Side-chain replacements in an antibody Fv designed against SdhE

The starting design was an antibody Fv of 230 residues, modelled against the FAD assembly factor SdhE from an unclassified Sandarakinorhabdus. All structures and binding effects described here came from prediction, and none was measured.

Target sequence, possibly one domain of the protein: MSHDHRLRRLNFRAWHRGTKEADLLIGGFATRYAAGWNDAELRWFEAILDEQDVDVMGWAFGTIAVPPAFQGPLMDDLKKLDYVAVAMR

Starting design: VH: EVQLVESGGGLVQPGGSLRLSCAASGFTISDSYMHWVRQAPGKGLEWVSAILGKSDNTYYADSVKGRFTISRDNSKNTLYLQMNSLRAEDTAVYYCARLSDDDDDDIYGMDVWGQGTLVTVSS VL: DIQMTQSPSSLSASVGDRVTITCQASQDLFFMLNWYQQKPGKAPKLLIYDIDELLTGVPSRFSGSGSGTDFTFTISSLQPEDIATYYCQQSLKTPPTFGQGTKVEIK

In silico complex, binder last:
């Protein structure tokens, strides 16, 4: 699977979560950051996409403790939420 | 062979109700991105509603929100559209469609459509 | 919602002519732009996905191009069986939205 093919699939999955709020948060995050990700960062996000949206959003809002496997700089970026306002435009 | 077959259309008075069915074969509807798309006579395609894969979350066009309900019965591999409080502007051919999700090809288009079922809302 | 603006709304051309239809999206689609053919009295049929990828069995005279927000659908040599209405559609976001359609006729 080419890098471009992998990016297309993750963007599709990110924008098809099933609620407007989850789409904006998860899709907006991918829109903001994914083009610059290396392979390890892509794997991290693909694992995020396999999680329940209520959990991912709880991690991003700080209402649910982040599992150790997902802690790190990308989770720090997810928590910024500044990409949500841009995605809403 | 992948197929969708709609049924349940007909003539109904304003304020009435109909339930459309879309029977799927050759794939599992519960894991699929399923949509209803309608086309008024002589007009373009208008998206109506969706039910997404594993989440069962539903989406509706503003024009039908509160009146239409999308659902599915996994034991019958069938998609439904319950249409209540029907109006003349709901007159259209209603199509069900699958938005394709193929890991190898990344298709992401509506690659399977039913033949459509006509709903006419008239006094 | 992503708005899709398609032009022209209709066209007439002779058999063998090159036909071009354009589509503009209100935001970047990340390659998730599709083209459909709808012949009179029939359901729509997916021809092209990912801007320029032909579905199996679609004649090579059909092609797509573009990037970002601006897209083009081309029939290199119009045939009588190509009489149809053509629609662009984005599949990046829900709701998936369609262009207004382009009716293609033979003059």
């Amino acid at each position: 699977m080419s890098h471009d093919h992998r990016l297309r699939r993750l963007n599709f999955r990110a924008w098809h979560r099933g609620t407007k709020e989850a789409d904006l948060l998860i899709g907006g995050f991918a829109t903001r950051y994914a083009a610059g990700w290396n392979d390890a960062e892509l794997r991290w996000f693909e694992a995020i996409l396999d999680e329940q949206d209520v959990d991912v959003m709880g991690w991003a809002f700080g209402t649910i403790a982040v599992p150790p496997a997902f802690q790190g700089p990308l989770m720090d970026d997810l928590k910024k939420l500044d990409y949500v306002a841009v995605a809403m435009r | 062979e992948v197929q969708l077959v709609e049924s349940g259309g007909g003539l109904v008075q304003p304020g009435g109700s109909l339930r459309l069915s879309c029977a799927a074969s050759g794939f599992t509807i519960s894991d699929s991105y399923m949509h209803w798309v309608r086309q008024a006579p002589g007009k373009g395609l208008e998206w109506v509603s969706a039910i997404l894969g594993k989440s069962d979350n539903t989406y509706y066009a503003d024009s039908v929100k509160g009146r239409f309900t999308i659902s599915r019965d996994n034991s019958k591999n069938t998609l439904y559209l319950q249409m209540n409080s029907l109006r003349a502007e709901d007159t259209a051919v209603y199509y069900c469609a699958r938005l394709s999700d193929d890991d190898d090809d990344d298709i992401y288009g509506m690659d399977v459509w039913g033949q459509g079922t006509l709903v006419t809302v008239s006094s | 919602d992503i708005q899709m603006t398609q032009s022209p709304s209709s066209l007439s051309a002779s058999v063998g002519d090159r036909v071009t239809i354009t589509c503009q999206a209100s935001q970047d689609l990340f390659f998730m732009l599709n083209w459909y053919q709808q012949k009179p009295g029939k359901a729509p049929k997916l021809l092209i996905y990912d801007i320029d990828e032909l579905l199996t069995g679609v004649p090579s005279r059909f092609s797509g191009s573009g990037s970002g927000t601006d897209f083009t659908f081309t029939i290199s040599s119009l045939q009588p069986e190509d009489i149809a209405t053509y629609y662009c559609q984005q599949s990046l976001k829900t709701p998936p939205t369609f262009g207004q359609g382009t009716k293609v006729e033979i003059k």

Binder residues are marked VH or VL, and unmarked residues belong to the target. Numbering is sequential along each chain and follows no antibody scheme.

The Fv sat against a helix of the target and the loop after it. On the helix, R9 formed salt bridges with VH D101 and VH D103, and R8 with VL D50. Around F12 lay VH Y33, VH L99, VH Y108 and VL M32, while VL L92 and VL K93 rested on W15. At the loop, VH N57 and VH Y59 hydrogen-bonded to the backbone. Each step was made on, and compared with, the best design so far, here called the baseline.

Step 1. With VH D106->S and VL D50->H, predicted affinity fell sharply. VH D106 had only grazed H5 and R9, whereas VL D50, in CDR-L2, had paired with R8. The variant could not be placed reliably on the target. Removing acidic groups opposite an arginine-rich helix plausibly weakened the attraction, although neither replacement was tested alone. The baseline was unchanged.

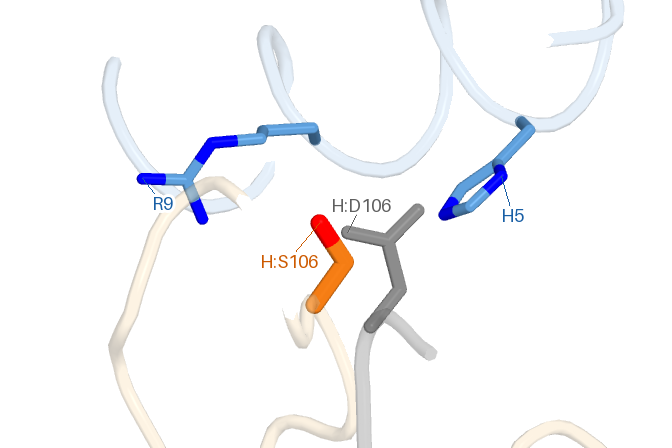
VH D106->S near H5 and R9, with the variant laid onto the earlier pose; the old side chain is gray, the new one orange and the target's residues blue. The close-ups each come from a single predicted structure, whose polar contacts are dashed; some don't hold up in repeat predictions, and the text doesn't count them.

Step 2. The replacements VH Y108->W and VL L92->V gave a much lower predicted affinity and were discarded. The CDR-H3 tyrosine had hydrogen-bonded to R9 and lain against R9 and F12, and the CDR-L3 leucine had covered W15. No dependable pose emerged. Tryptophan may have been too bulky or valine too short, but the cause remained open.

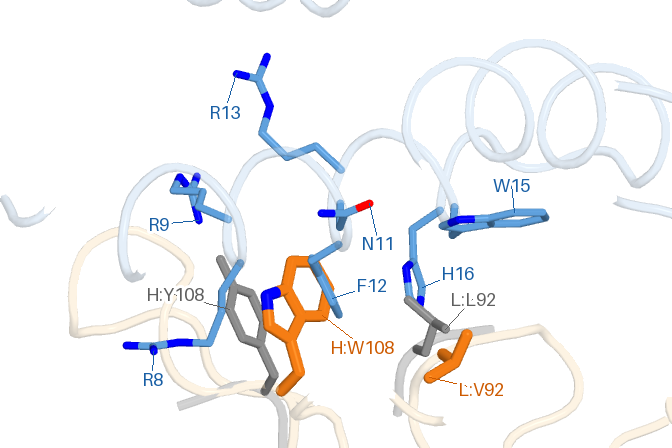
VH Y108->W and VL L92->V, laid onto the earlier pose near R9, F12 and W15.

Step 3. When VH D103->E was combined with VL M32->F, computed binding went up. The longer glutamate kept the salt bridge to R9, added packing against it and made a backbone hydrogen bond with H5. In CDR-L1, phenylalanine met R8, N11 and F12, as methionine had, but offered a rigid ring suited to an arginine and an aromatic neighbour. Either change could have outweighed the loss of hydrogen bonds from VH N57 to the G18 backbone and from VH Y59 to the T19 backbone. Both entered the baseline.

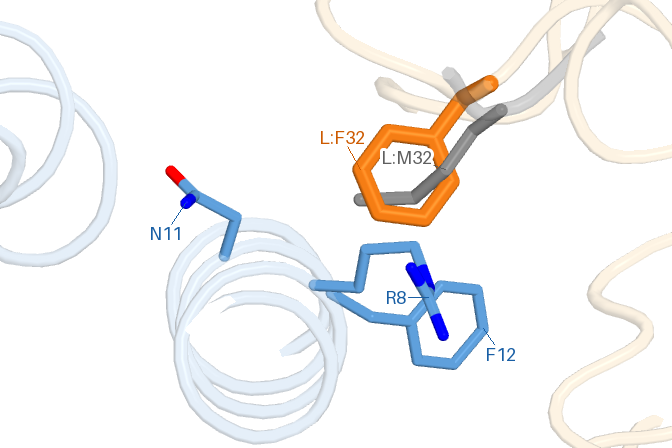
VL M32->F beside R8, N11 and F12.

Step 4. VH D106->V and VL F31->A lowered predicted affinity by a wide margin. In the new baseline, VH D106 had hydrogen-bonded to H5 and formed a salt bridge with R8, against which VL F31 also lay. Valine could supply neither polar interaction, which may have mattered, but the variant's pose was too uncertain to show this or to apportion the loss. It was set aside.

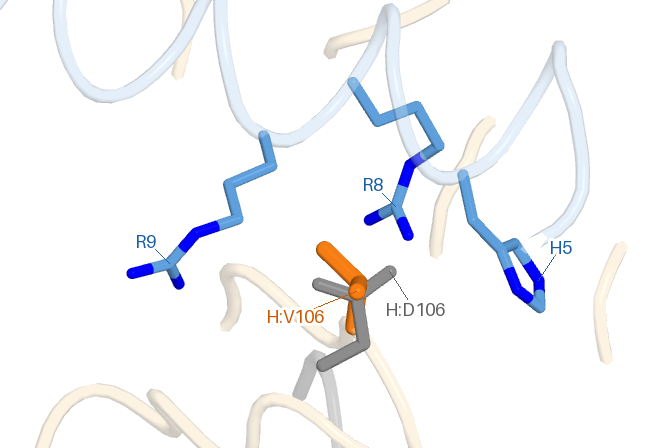
VH D106->V near H5, R8 and R9.

Step 5. Predicted affinity fell after VH T58->D and VH Y108->F. The CDR-H2 threonine had scarcely reached G18, and the tyrosine had leaned on F12, a contact that phenylalanine could in principle preserve. The old contacts therefore explained little, and no reliable new pose was available. The baseline stood.

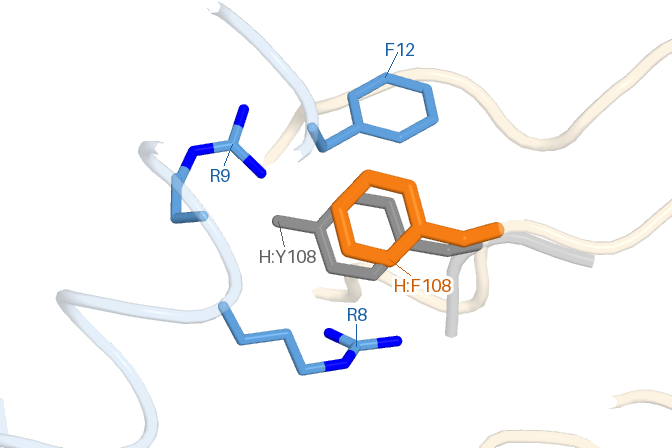
VH Y108->F near R8, R9 and F12.

Step 6. Pairing VH Y108->F with VH Y33->A sent computed binding steeply down. VH Y33, in CDR-H1, had covered F12 and H16, and alanine was probably too small to fill that space. This remained an inference, since both residues changed and the complex could not be modelled with confidence. Neither replacement was kept.

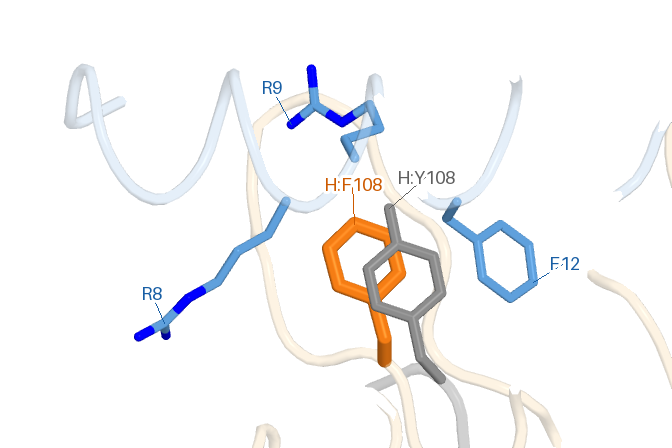
VH Y108->F shown with R8, R9 and F12.

Step 7. For VH N57->G with VL K93->R, predicted affinity was much higher. Arginine retained the lysine's contact with W15 and reached the backbone of A87 with a hydrogen bond; its flat guanidinium group is well suited to both roles. Glycine gave up the asparagine's hydrogen bond to the R17 backbone and only brushed G18, while VL F30 left T31. The arginine offered the more visible explanation, though glycine might have eased the fit of CDR-H2. The pair was carried forward.

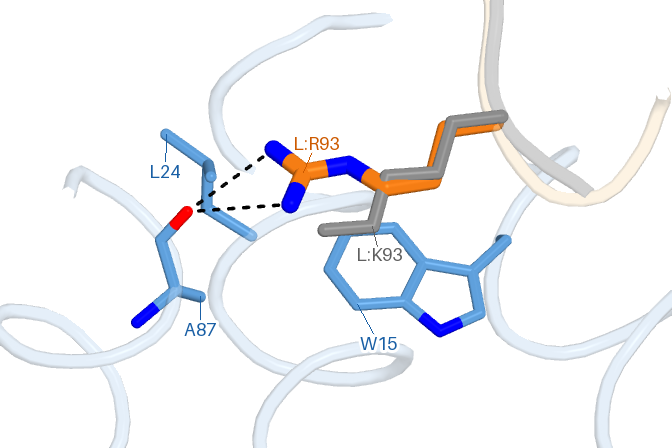
VL K93->R with W15, L24 and A87.

Step 8. VH D105->T together with VH Y108->F gave a lower predicted affinity. The aspartate had made no lasting contact, and threonine just reached H5. Phenylalanine kept the tyrosine's packing on R8 and F12 and added R9, and VL F30 returned to T31. These contacts did not explain the decline, which might have reflected the lost charge or the lost hydroxyl. The baseline was retained.

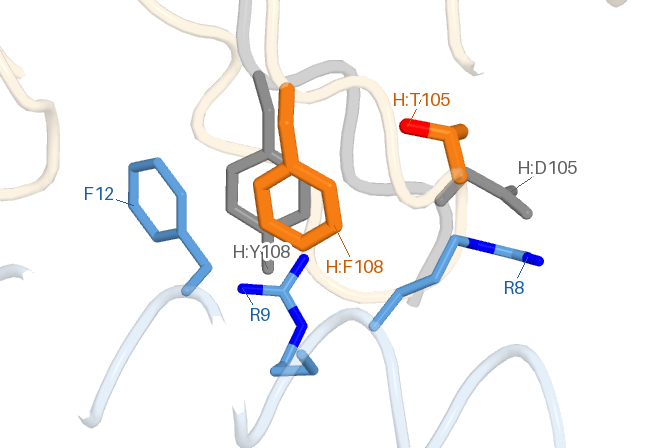
VH Y108->F and VH D105->T, with R8, R9 and F12.

Step 9. After VL S91->T and VL R93->L, computed binding went down markedly, and the pair was dropped. Serine had lightly touched F12 and H16, while arginine had engaged W15 and the A87 backbone. A leucine side chain cannot donate that hydrogen bond, and a branched threonine might have crowded its neighbours. Without a trustworthy pose, neither explanation could be checked.

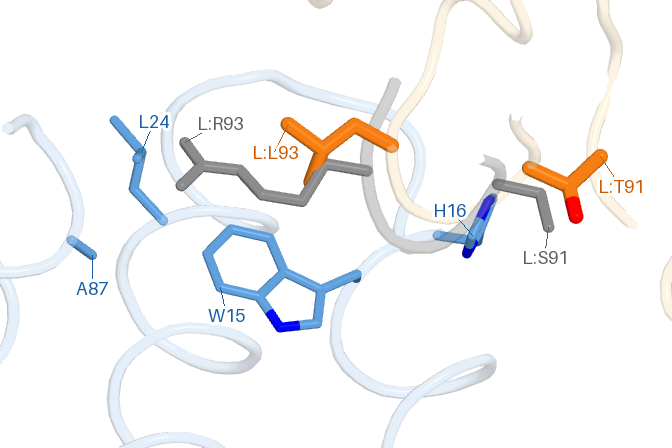
VL R93->L and VL S91->T near W15, H16, L24 and A87.

Step 10. Introducing VH Y59->F and VL L92->F brought a large fall in predicted affinity. The tyrosine had hydrogen-bonded to D23 and to the backbone of G18 and T19. Phenylalanine still lay against G18 and T19 but made none of those bonds, whereas VL F92 met W15 as leucine had. The missing hydroxyl was thus the likelier cause, although the larger VL side chain could have contributed. The baseline remained.

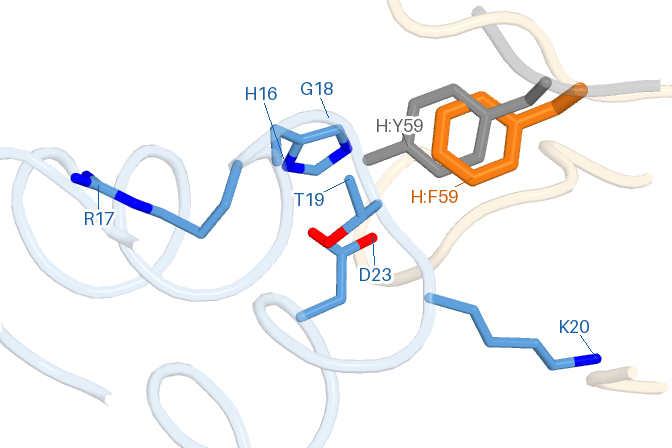
VH Y59->F beside G18, T19 and D23.

Step 11. VH Y33->M with VL L92->Q left predicted affinity about the same. Methionine held H16 but lost F12, and glutamine only skimmed W15 and H16. VH Y108 also slipped from R8. A new hydrogen bond from VH Y59 to the R17 backbone, and packing of VL F31 on N11, may have compensated. The pair was tolerated but not adopted.

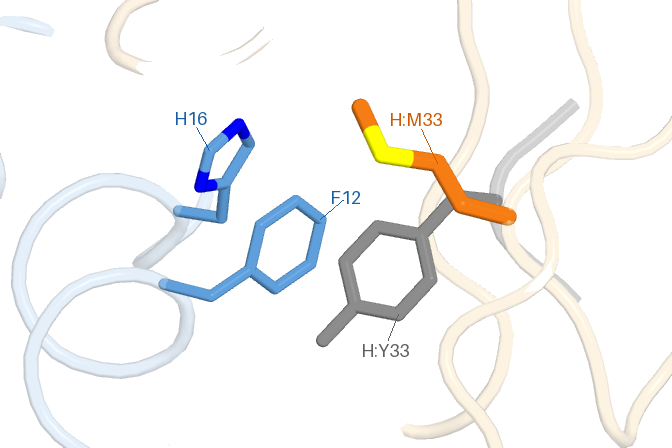
VH Y33->M beside F12 and H16.

Step 12. With VL F30->L and VL F31->G, predicted affinity rose. VL F30 had touched L7, R8 and N11, of which leucine kept only N11, and glycine abandoned the contact of VL F31 with R8. Meanwhile, VH I107 gained a backbone hydrogen bond to R8. A less bulky CDR-L1 perhaps allowed R8 to settle against CDR-H3. Both replacements joined the baseline.

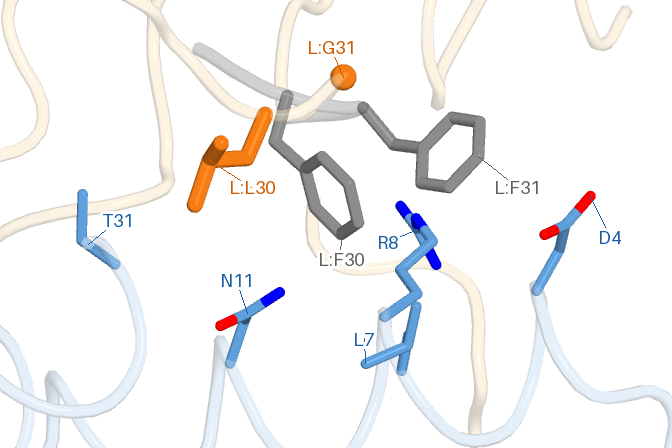
VL F30->L and VL F31->G near L7, R8 and N11.

Step 13. Computed binding dropped far below the baseline with VL F32->D and VL D50->K. The new aspartate formed a salt bridge with R8 but surrendered the ring's packing on R8, N11 and F12. Lysine replaced the original salt bridge with a positive charge close to R8. VH Y59 also lost T19 and VL L92 lost W15, although VL T94 gained a hydrogen bond to H16. The relocated salt bridge apparently could not offset repulsion and lost packing, and the variant was discarded.

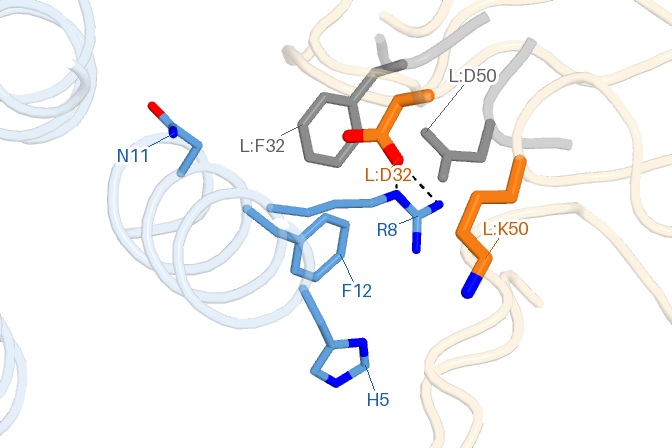
VL F32->D and VL D50->K among H5, R8, N11 and F12.

Step 14. The combination of VH Y108->D and VL Y49->R had a far lower predicted affinity and was not kept. Aspartate hardly reached R8, where tyrosine had covered R8 and F12. The framework residue VL Y49 had grazed R8, and arginine found no stable partner. VL G31 gained a backbone hydrogen bond to R8, but VH Y59 lost T19 and VH D106 lost its packing on H5. An acid seemed a poor substitute for the ring, and the added positive charge may also have been unfavorable.

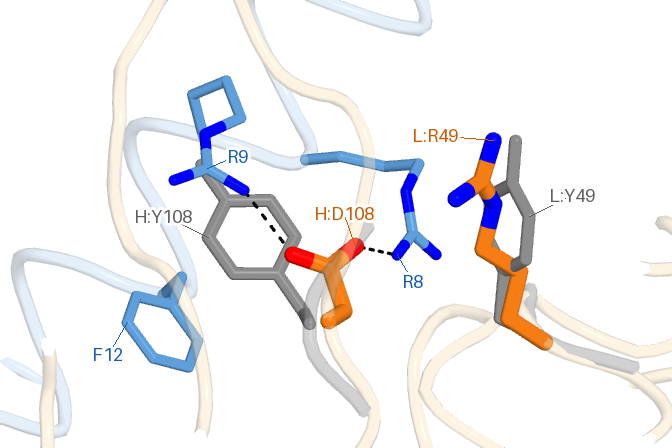
VH Y108->D and VL Y49->R near R8, R9 and F12.

Step 15. Following VH I107->Q and VL F32->Q, predicted affinity was lower. VH Q107 lost the backbone hydrogen bond to R8. VL Q32 lay against R8 and hydrogen-bonded to its backbone, but no longer reached N11 or F12. Polar contacts appeared elsewhere, including a salt bridge from VH D106 to R8, while VH L52 left H16 and VH Y59 left T19. The new polar contacts seemingly did not repay the lost packing, and the baseline held.

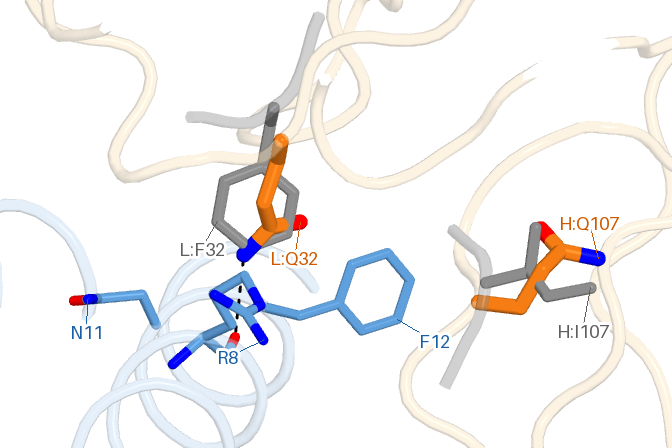
VL F32->Q and VH I107->Q near R8, N11 and F12.

The best design overall came from step 12 and carried VH N57->G, VH D103->E, VL F30->L, VL F31->G, VL M32->F and VL K93->R. Its interface was modelled with confidence, and its predicted affinity was much higher than that of the start.

Final design: VH: EVQLVESGGGLVQPGGSLRLSCAASGFTISDSYMHWVRQAPGKGLEWVSAILGKSDGTYYADSVKGRFTISRDNSKNTLYLQMNSLRAEDTAVYYCARLSDDEDDDIYGMDVWGQGTLVTVSS VL: DIQMTQSPSSLSASVGDRVTITCQASQDLLGFLNWYQQKPGKAPKLLIYDIDELLTGVPSRFSGSGSGTDFTFTISSLQPEDIATYYCQQSLRTPPTFGQGTKVEIK

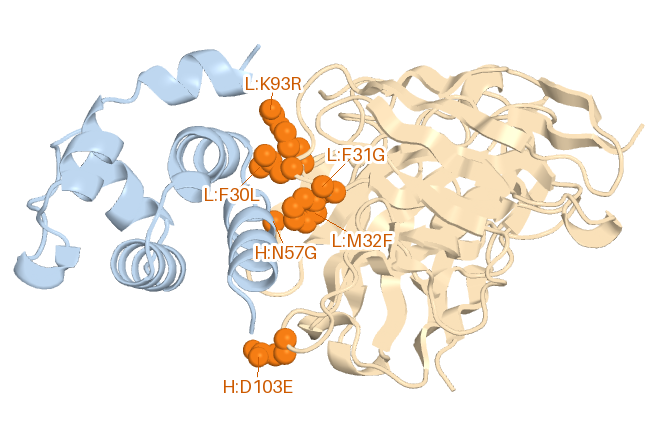
The final complex, with the target pale blue, the binder pale orange and the side chains that differ from the start as orange spheres.

Because replacements came in pairs, the preference at any single position remained an inference. On the helix, the predictions favored acidic residues at VL 50, facing R8, and VH 106, facing H5, with backbone hydrogen bonds from CDR-H3 to R8. Glutamate at VH 103 accompanied a gain, although it was not among the main final contacts. They favored aromatic cover for R8 and F12 from VL F32 and VH Y108, supported at F12 by VH L99 and VH Y33, with smaller residues at VL 30 and VL 31.

Further along, the predictions favored tyrosine at VH 59, whose hydroxyl could engage G18, T19 and D23, with glycine nearby at VH 57. At W15 they favored VL R93, which also reached the A87 backbone, beside VL L92. Methionine at VH 33 and glutamine at VL 92 were tolerated together. The changes disfavored were those that put positive charge near R8, removed acids from CDR-H3, substituted polar side chains for VL F32 or VH Y108, or took the hydroxyl from VH Y59. No variant with VH Y108 replaced matched its baseline in predicted affinity.